Side-chain changes in a nanobody against a death-on-curing family toxin

The target was a type II toxin-antitoxin system death-on-curing family toxin from Methanoregula sp.

Target sequence: MSDLSVERVVVIHNDIIEEYGGERGVRDLATIENLIYYRLDCKGTIFYKASIVLHSICTEHPFIDGNKRTAFVVADNLLKDGGYCIQTSNDEVVKFMLEVAQYTHTIASVEKWIKENAFLQTA

Starting nanobody, numbered sequentially along the chain: QVQLVESGGGLVQPGRSLRLSCAASGYILIFYRMAWYRQAPGKQRELVASITGNGNTKYADSVKGRFTISRDNGKNTVYLQMNSLKPEDTAVYYCNVGYFGYWGQGTQVTVSS

Co-folded model of the target and the binder:
Amino acid sequence: MSDLSVERVVVIHNDIIEEYGGERGVRDLATIENLIYYRLDCKGTIFYKASIVLHSICTEHPFIDGNKRTAFVVADNLLKDGGYCIQTSNDEVVKFMLEVAQYTHTIASVEKWIKENAFLQTA
Amino acid sequence: QVQLVESGGGLVQPGRSLRLSCAASGYILIFYRMAWYRQAPGKQRELVASITGNGNTKYADSVKGRFTISRDNGKNTVYLQMNSLKPEDTAVYYCNVGYFGYWGQGTQVTVSS
């Protein structure tokens, strides 16, 4: 969980752009640094931390392109590190991410959605 | 449950075909690149094919034209159609999800007379 770093987020972005296209680059490094060093340095569940990551990257656009996909992948990494996986349809996730990108969700509503769709990984 | 499960391997004669499957639980495949790797005895694991969430594919030169990677996002499954199999294709084949280094258990493919 605490292994998320600025470098890991940027690597994920670079890989996403390499594979899916778009313009590579960090538009606002300070947003990523603030997310990693300050906003995630808090007491809270993995669901709360994943909601901060997803909402921040998706709505604050720290990258030139690929913010929606990067937001999801980084948040999903945190959930999996915490022992959870998302169990819902691809269509539902795409719909949700579009809603977040259109500023229709708060961190609280993102957290609620995550709790409703993330389940403990079974052995 | 976060798992990658390969299936479809076996023993086949040269020139025959096999179709490998990788079922990916716990992933939203549209957001992830999937890949097939293989490892022959005494060799390092090598990339065979990859497919992005939106369907862009890449192939190793040694399999280009003979192997086809595809995905079914509705079933959270990735396939490797292996045609015109050769003895040098003998290996354990592994499914991989990009960004995490997660690997399946592998499925053995043996091409022998």

All structures and binding changes described here were computational predictions, and none was observed experimentally.

In the L29F variant, predicted recognition of the target was poorer, and the starting design remained the parent. The binder's Leu29, in CDR1, had only grazed the target's Asn90. With phenylalanine there, the model could not place the binder reliably. So marginal a contact did little to explain the loss.

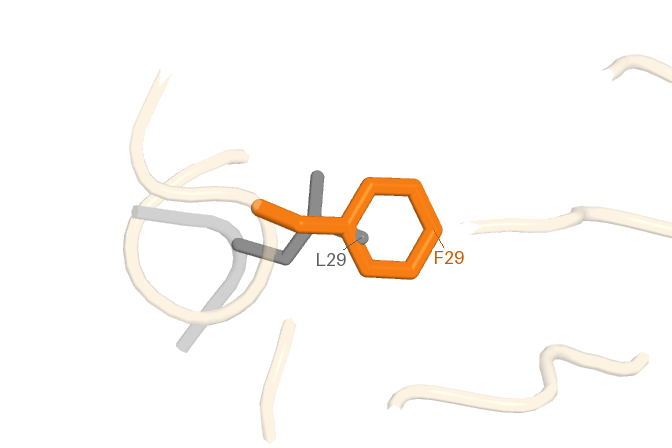
L29F, with no target residue near enough to draw; in the close-ups, old side chains are gray, new ones orange and target residues blue. Dashes in these pictures mark polar contacts in a single prediction; a bond that most other predictions lack is treated as absent in the text.

As far as predicted binding went, Y32F/T52V was beneficial, and this variant became the parent. In CDR1, Tyr32 had rested on the target's Val73 and hydrogen bonded to Asp76. Phe32, lacking the hydroxyl, lay against the target's Ile16 and Glu19 instead. In CDR2, Val52 kept the contacts that threonine had made with the target's Glu19 and Tyr20. The binder shifted, and its Arg33 and Gly53 gained backbone hydrogen bonds to Glu19. It gave up contacts from Val2, Gly26 and Ile28 to the target's Gln121, Lys80 and Asn90, respectively. The less polar side chains may have helped it settle around Glu19, but neither change could be credited alone.

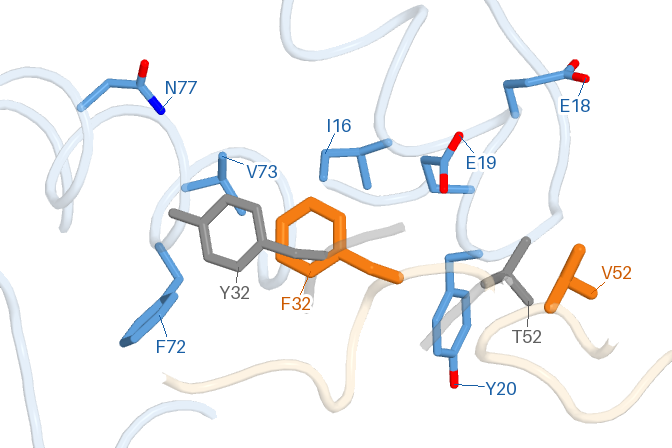
Y32F/T52V, shown with target residues including Ile16, Glu19, Tyr20 and Val73.

Applied to this parent, Y99R was predicted to be highly detrimental and was dropped. Tyr99, in CDR3, had packed against the target's Asp15 and Glu19. Arginine might have seemed a natural partner for two acidic residues, yet the variant had no dependable docked position. The broad, flat ring probably mattered more here than a complementary charge.

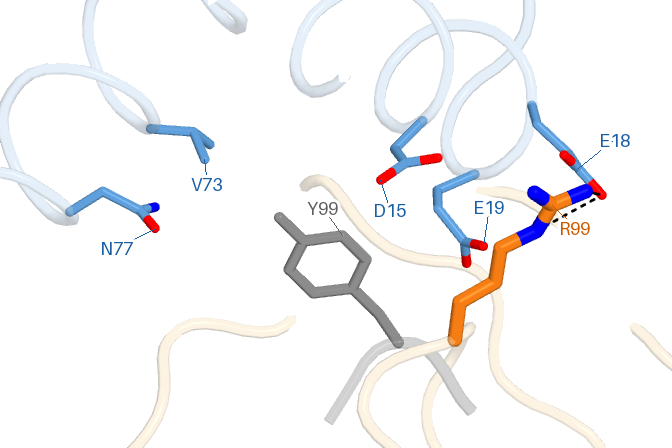
Y99R, with the target's Asp15, Glu18 and Glu19 among the residues drawn.

L29H, when placed in the parent, shifted predicted binding sharply for the worse and was not kept. The binder's Leu29 still made only glancing contact with the target's Asn90, and histidine left the binding mode uncertain. As with phenylalanine earlier, the contacts offered no explanation, though an indirect effect on the shape of CDR1 was possible.

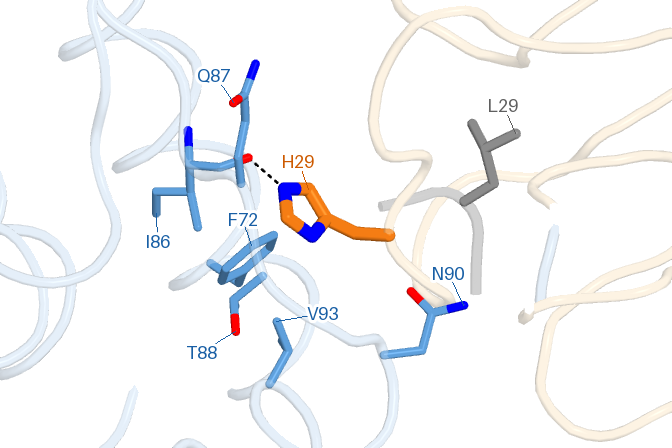
L29H, shown with target residues including Ile86, Asn90 and Val93.

Predicted binding after G53L/Y99F was much weaker, so the parent stood. Gly53, in CDR2, had formed a hydrogen bond between its backbone and that of the target's Glu19, while the binder's Tyr99 had leaned on Asp15 and Glu19. No trustworthy complex emerged for the variant. A leucine could have crowded the close backbone approach, but this pair could not separate that effect from the loss of the tyrosine hydroxyl.

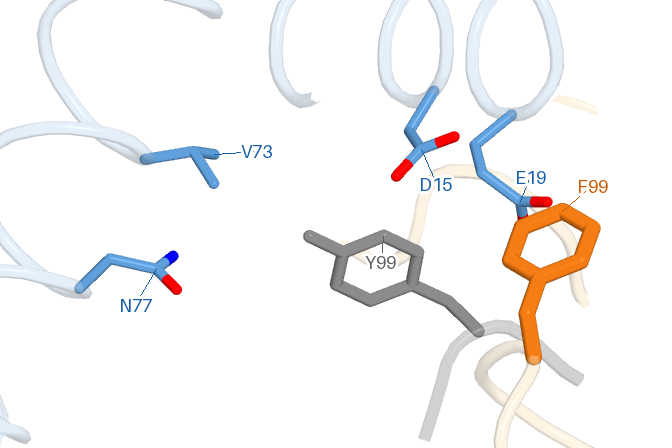
Y99F near the target's Asp15 and Glu19, with the variant laid onto the parent's pose.

In the F32Y/Y99F variant, predicted recognition of the target was essentially intact, and the parent was retained. The restored Tyr32 left the target's Ile16 and Glu19, returning to Val73 and its hydrogen bond with Asp76. Phe99 packed against the target's Asp15, Ile16, Tyr20 and Val73, and its backbone hydrogen bonded to Arg8. The binder moved, recovering CDR1 contacts with the target's Lys80, Ile86 and Asn90 but losing the backbone bonds from its Arg33 and Gly53 to Glu19. This looked like an even trade between two arrangements. It also showed that Phe99 could be tolerated, at least alongside Tyr32.

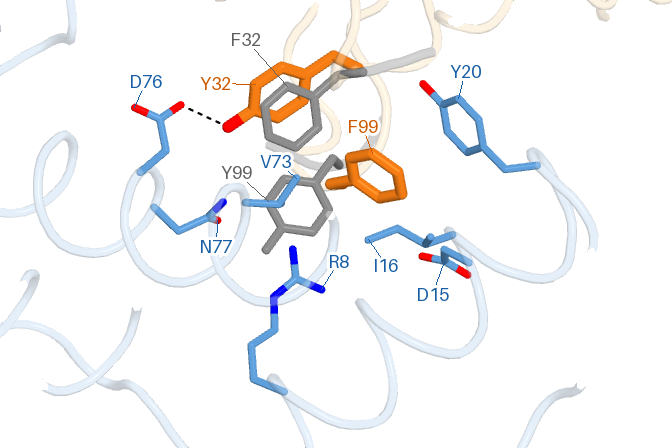
F32Y/Y99F with the target's Arg8, Asp15, Ile16, Tyr20, Val73 and Asp76, the parent being laid onto the new pose.

For modelled binding to the target, I28P was beneficial and was carried forward. In CDR1, Ile28 had touched the target's Phe72 and Val93, whereas Pro28 sat against Asn90 and Val93. The backbones of the binder's Leu29 and Ile30 gained hydrogen bonds to Asn90, and its Phe31 reached the target's Tyr20, although Tyr27 lost contact with the target's Lys80. Proline restricts backbone rotation, so it may have held the loop in a shape that presented its main chain to Asn90.

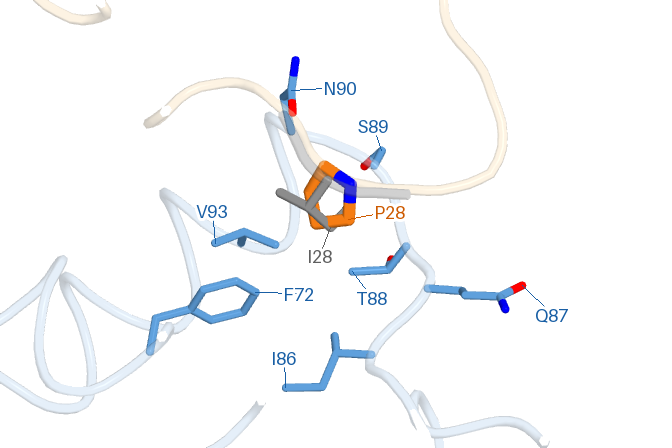
I28P, shown with target residues including Phe72, Ile86, Asn90 and Val93.

Applied to the Pro28 parent, G26P was predicted to be very detrimental and was set aside. Gly26, at the start of CDR1, had barely reached Gln87 in a target loop, and the proline variant could not be docked with confidence. Replacing the most flexible residue with the most constrained can disturb a loop, but the contacts did not establish a cause.

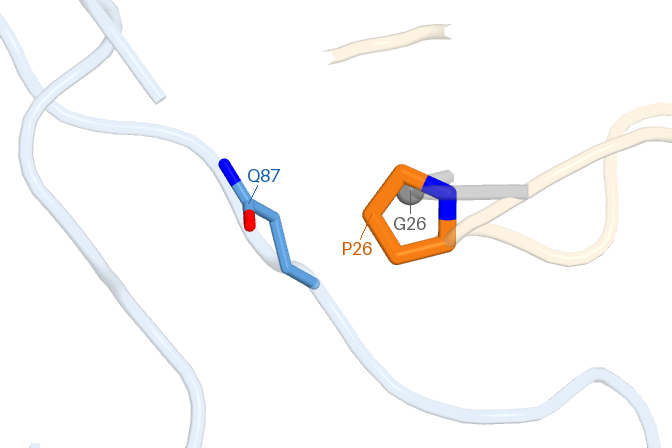
G26P beside the target's Gln87, with the variant laid onto the parent's pose.

G53S, when introduced into the parent, moved predicted binding in a strongly unfavorable direction and was rejected. The binder's Gly53 had been bonded backbone to backbone with the target's Glu19, and even a small serine left no convincing complex. Together with the earlier variant containing Leu53, this suggested that the site had no room for a side chain, or needed a backbone geometry that only glycine adopts easily.

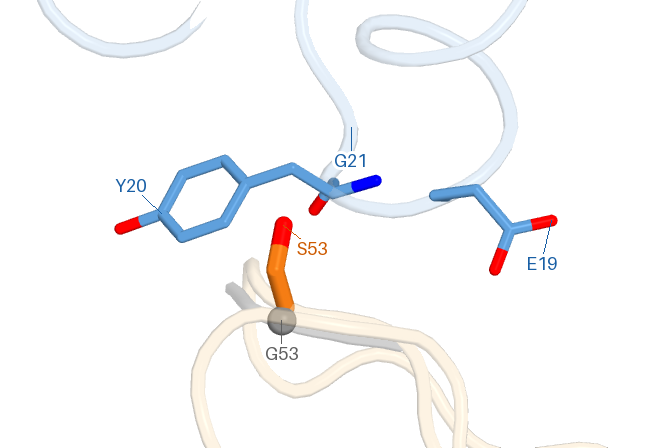
G53S near the target's Glu19, Tyr20 and Gly21, with the variant laid onto the parent's pose.

Binding after F31L was computed to be far weaker, and the parent was unchanged. Phe31, in CDR1, had nestled among the target's Tyr20, Arg69, Phe72 and Val93, linking separate helical segments. With leucine, the binder's placement became unreliable. Leucine is also hydrophobic, but it presumably lacked the reach and flat face needed to span these residues.

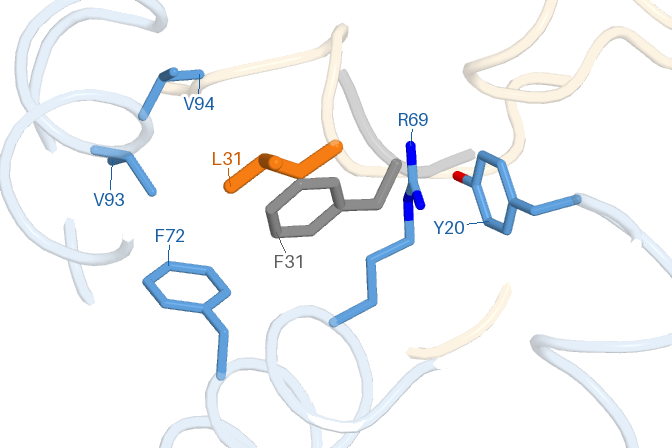
F31L among the target's Tyr20, Arg69, Phe72, Val93 and Val94.

In the V52L variant, predicted recognition of the target was better, making it the new parent. The binder's Leu52 lay against the target's Glu19 and Tyr20, just as valine had. Since the partners were the same, the gain may have come from a closer fit of the longer side chain against the tyrosine ring and the nonpolar stem of the glutamate.

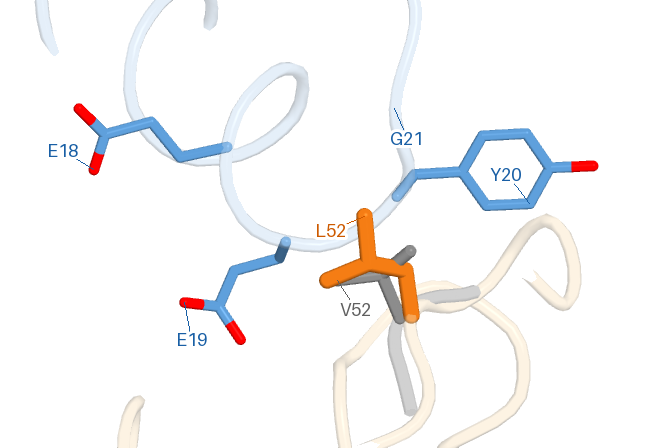
V52L beside the target's Glu18, Glu19, Tyr20 and Gly21.

In terms of predicted binding, Y27F/L52M was detrimental and was discarded. In CDR1, Tyr27 had both packed against and hydrogen bonded to the target's Asp76, and Phe27 kept only the packing. Met52 retained leucine's contacts with the target's Glu19 and Tyr20, and the binder's Arg33 gained a hydrogen bond to the backbone of the target's Glu18. The missing hydroxyl was a plausible cause, but the more flexible methionine could also have contributed.

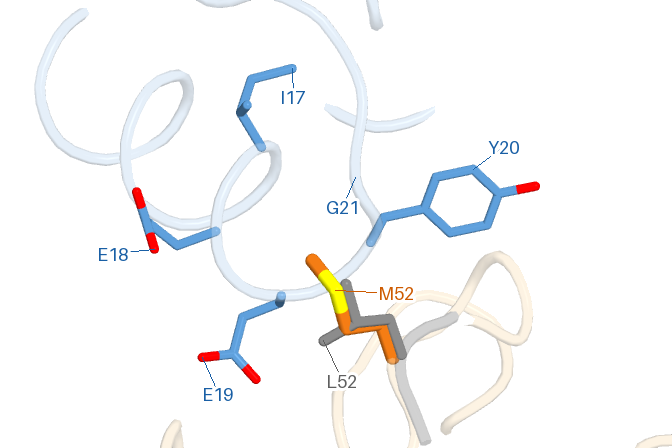
L52M, shown with target residues including Glu18, Glu19 and Tyr20.

Applied to the Leu52 parent, I30F was predicted to be severely detrimental and was not adopted. In CDR1, Ile30 had packed against the target's Asn90 and bonded to it through the backbone. Phe30 kept both interactions and added the target's Val93 and Val94. However, the binder's neighboring Phe31 lost Tyr20 and Val93, picking up Val73 instead. The new ring seemed to win its contacts by displacing a more important one.

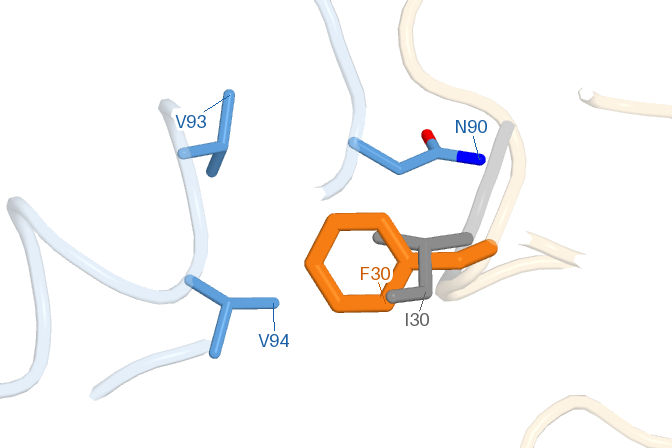
I30F beside the target's Asn90, Val93 and Val94.

Y99H, when placed in the parent, shifted predicted binding unfavorably and was left out. The binder's Tyr99 had covered the target's Asp15 and Glu19, while His99 reached only Glu19. The smaller, more polar ring apparently covered too little of this helix, consistent with the earlier tolerance of phenylalanine and the loss with arginine.

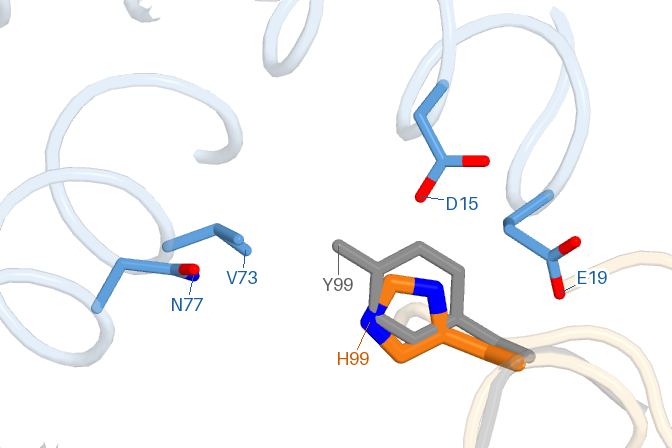
Y99H, shown with target residues including Asp15 and Glu19.

Predicted binding after G26P, now made in the Leu52 parent, was about the same, and the binder kept Gly26. Pro26 rested against the target's Gln87, which glycine had scarcely touched, but this brought no clear benefit. The same change had been very costly in a parent differing only by Val52. Better packing in CDR2 may have made the complex more tolerant, although the local contacts did not account for the difference.

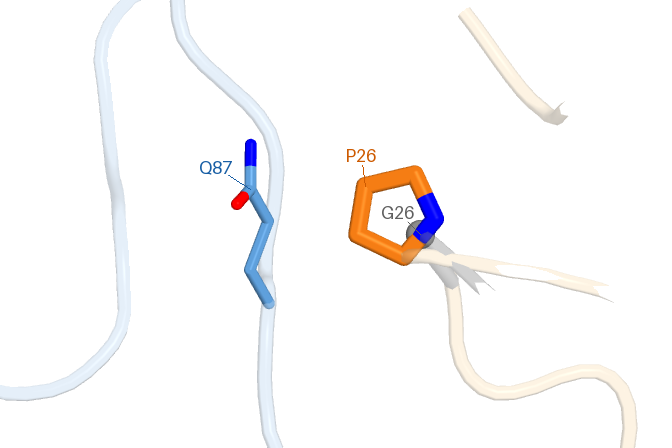
G26P beside the target's Gln87.

In the G26P/L29F variant, predicted recognition of the target was better, and both changes were kept. Pro26 again packed against the target's Gln87, and Phe29 preserved leucine's backbone hydrogen bond to Asn90. The binder's Pro28 gained contact with Ile86, in a target strand. Because G26P alone had been neutral in this parent, the gain appeared to need Phe29, either by itself or with the proline. Its ring made no new target contact and may have acted by shaping CDR1. L29F had been unfavorable in the starting design, so its effect evidently depended on the surrounding sequence.

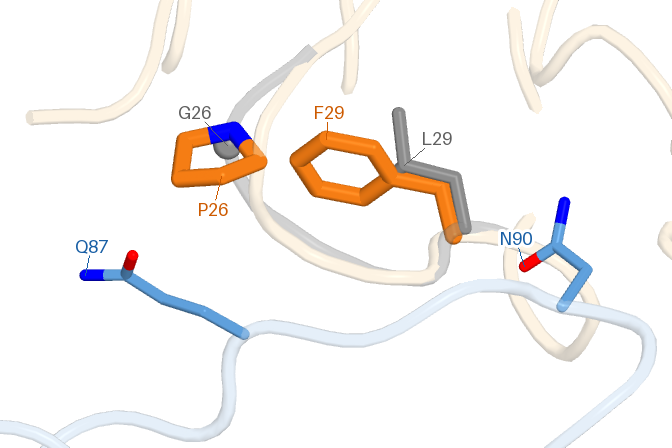
G26P/L29F with the target's Gln87 and Asn90.

This variant was the best design overall. It carried G26P/I28P/L29F/Y32F/T52L relative to the start, had a confidently modelled interface and was predicted to bind far better.

Final sequence: QVQLVESGGGLVQPGRSLRLSCAASPYPFIFFRMAWYRQAPGKQRELVASILGNGNTKYADSVKGRFTISRDNGKNTVYLQMNSLKPEDTAVYYCNVGYFGYWGQGTQVTVSS

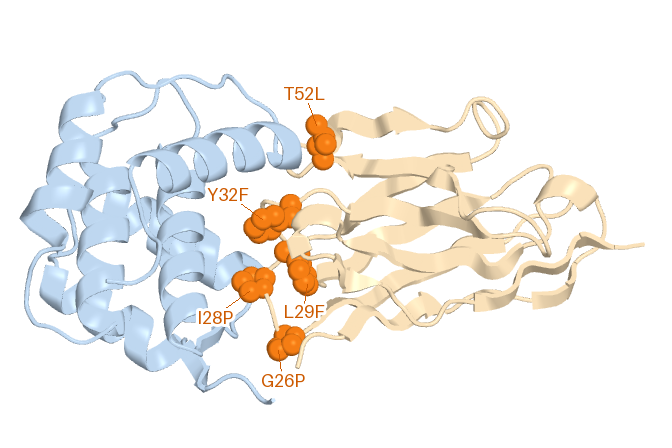
The whole final complex, with the target pale blue, the binder pale orange and side chains that differ from the start as orange spheres.

Taken together, the predictions favored a binder that gripped the target at Glu19 and Tyr20 on one side and Asn90 on the other, with Phe31 between them against Tyr20, Arg69, Phe72 and Val93. Around Glu19, they favored leucine at binder position 52, glycine at 53 and a large aromatic ring at 99. Phe32 suited this arrangement, though its contribution was never isolated. The binder's Arg33 formed salt bridges with the target's Glu18 and Glu19, and its Asn54 hydrogen bonded to the Tyr20 backbone, but neither was varied. Toward Asn90, the preference was for proline at binder position 28 and isoleucine at 30, with the backbone of positions 29 and 30 supplying hydrogen bonds. Tyr27 appeared worth keeping for its bond to the target's Asp76, and Pro26 and Phe29 helped as a pair once the other changes were present.

The predictions argued against a side chain at binder position 53, leucine in place of the ring at 31, a bulky ring at 30, arginine or histidine at 99, and histidine at 29 in the one background tried. Extra contacts were not enough when they came at the expense of Phe31's fit, and results at positions 26 and 29 did not transfer reliably from one parent to another.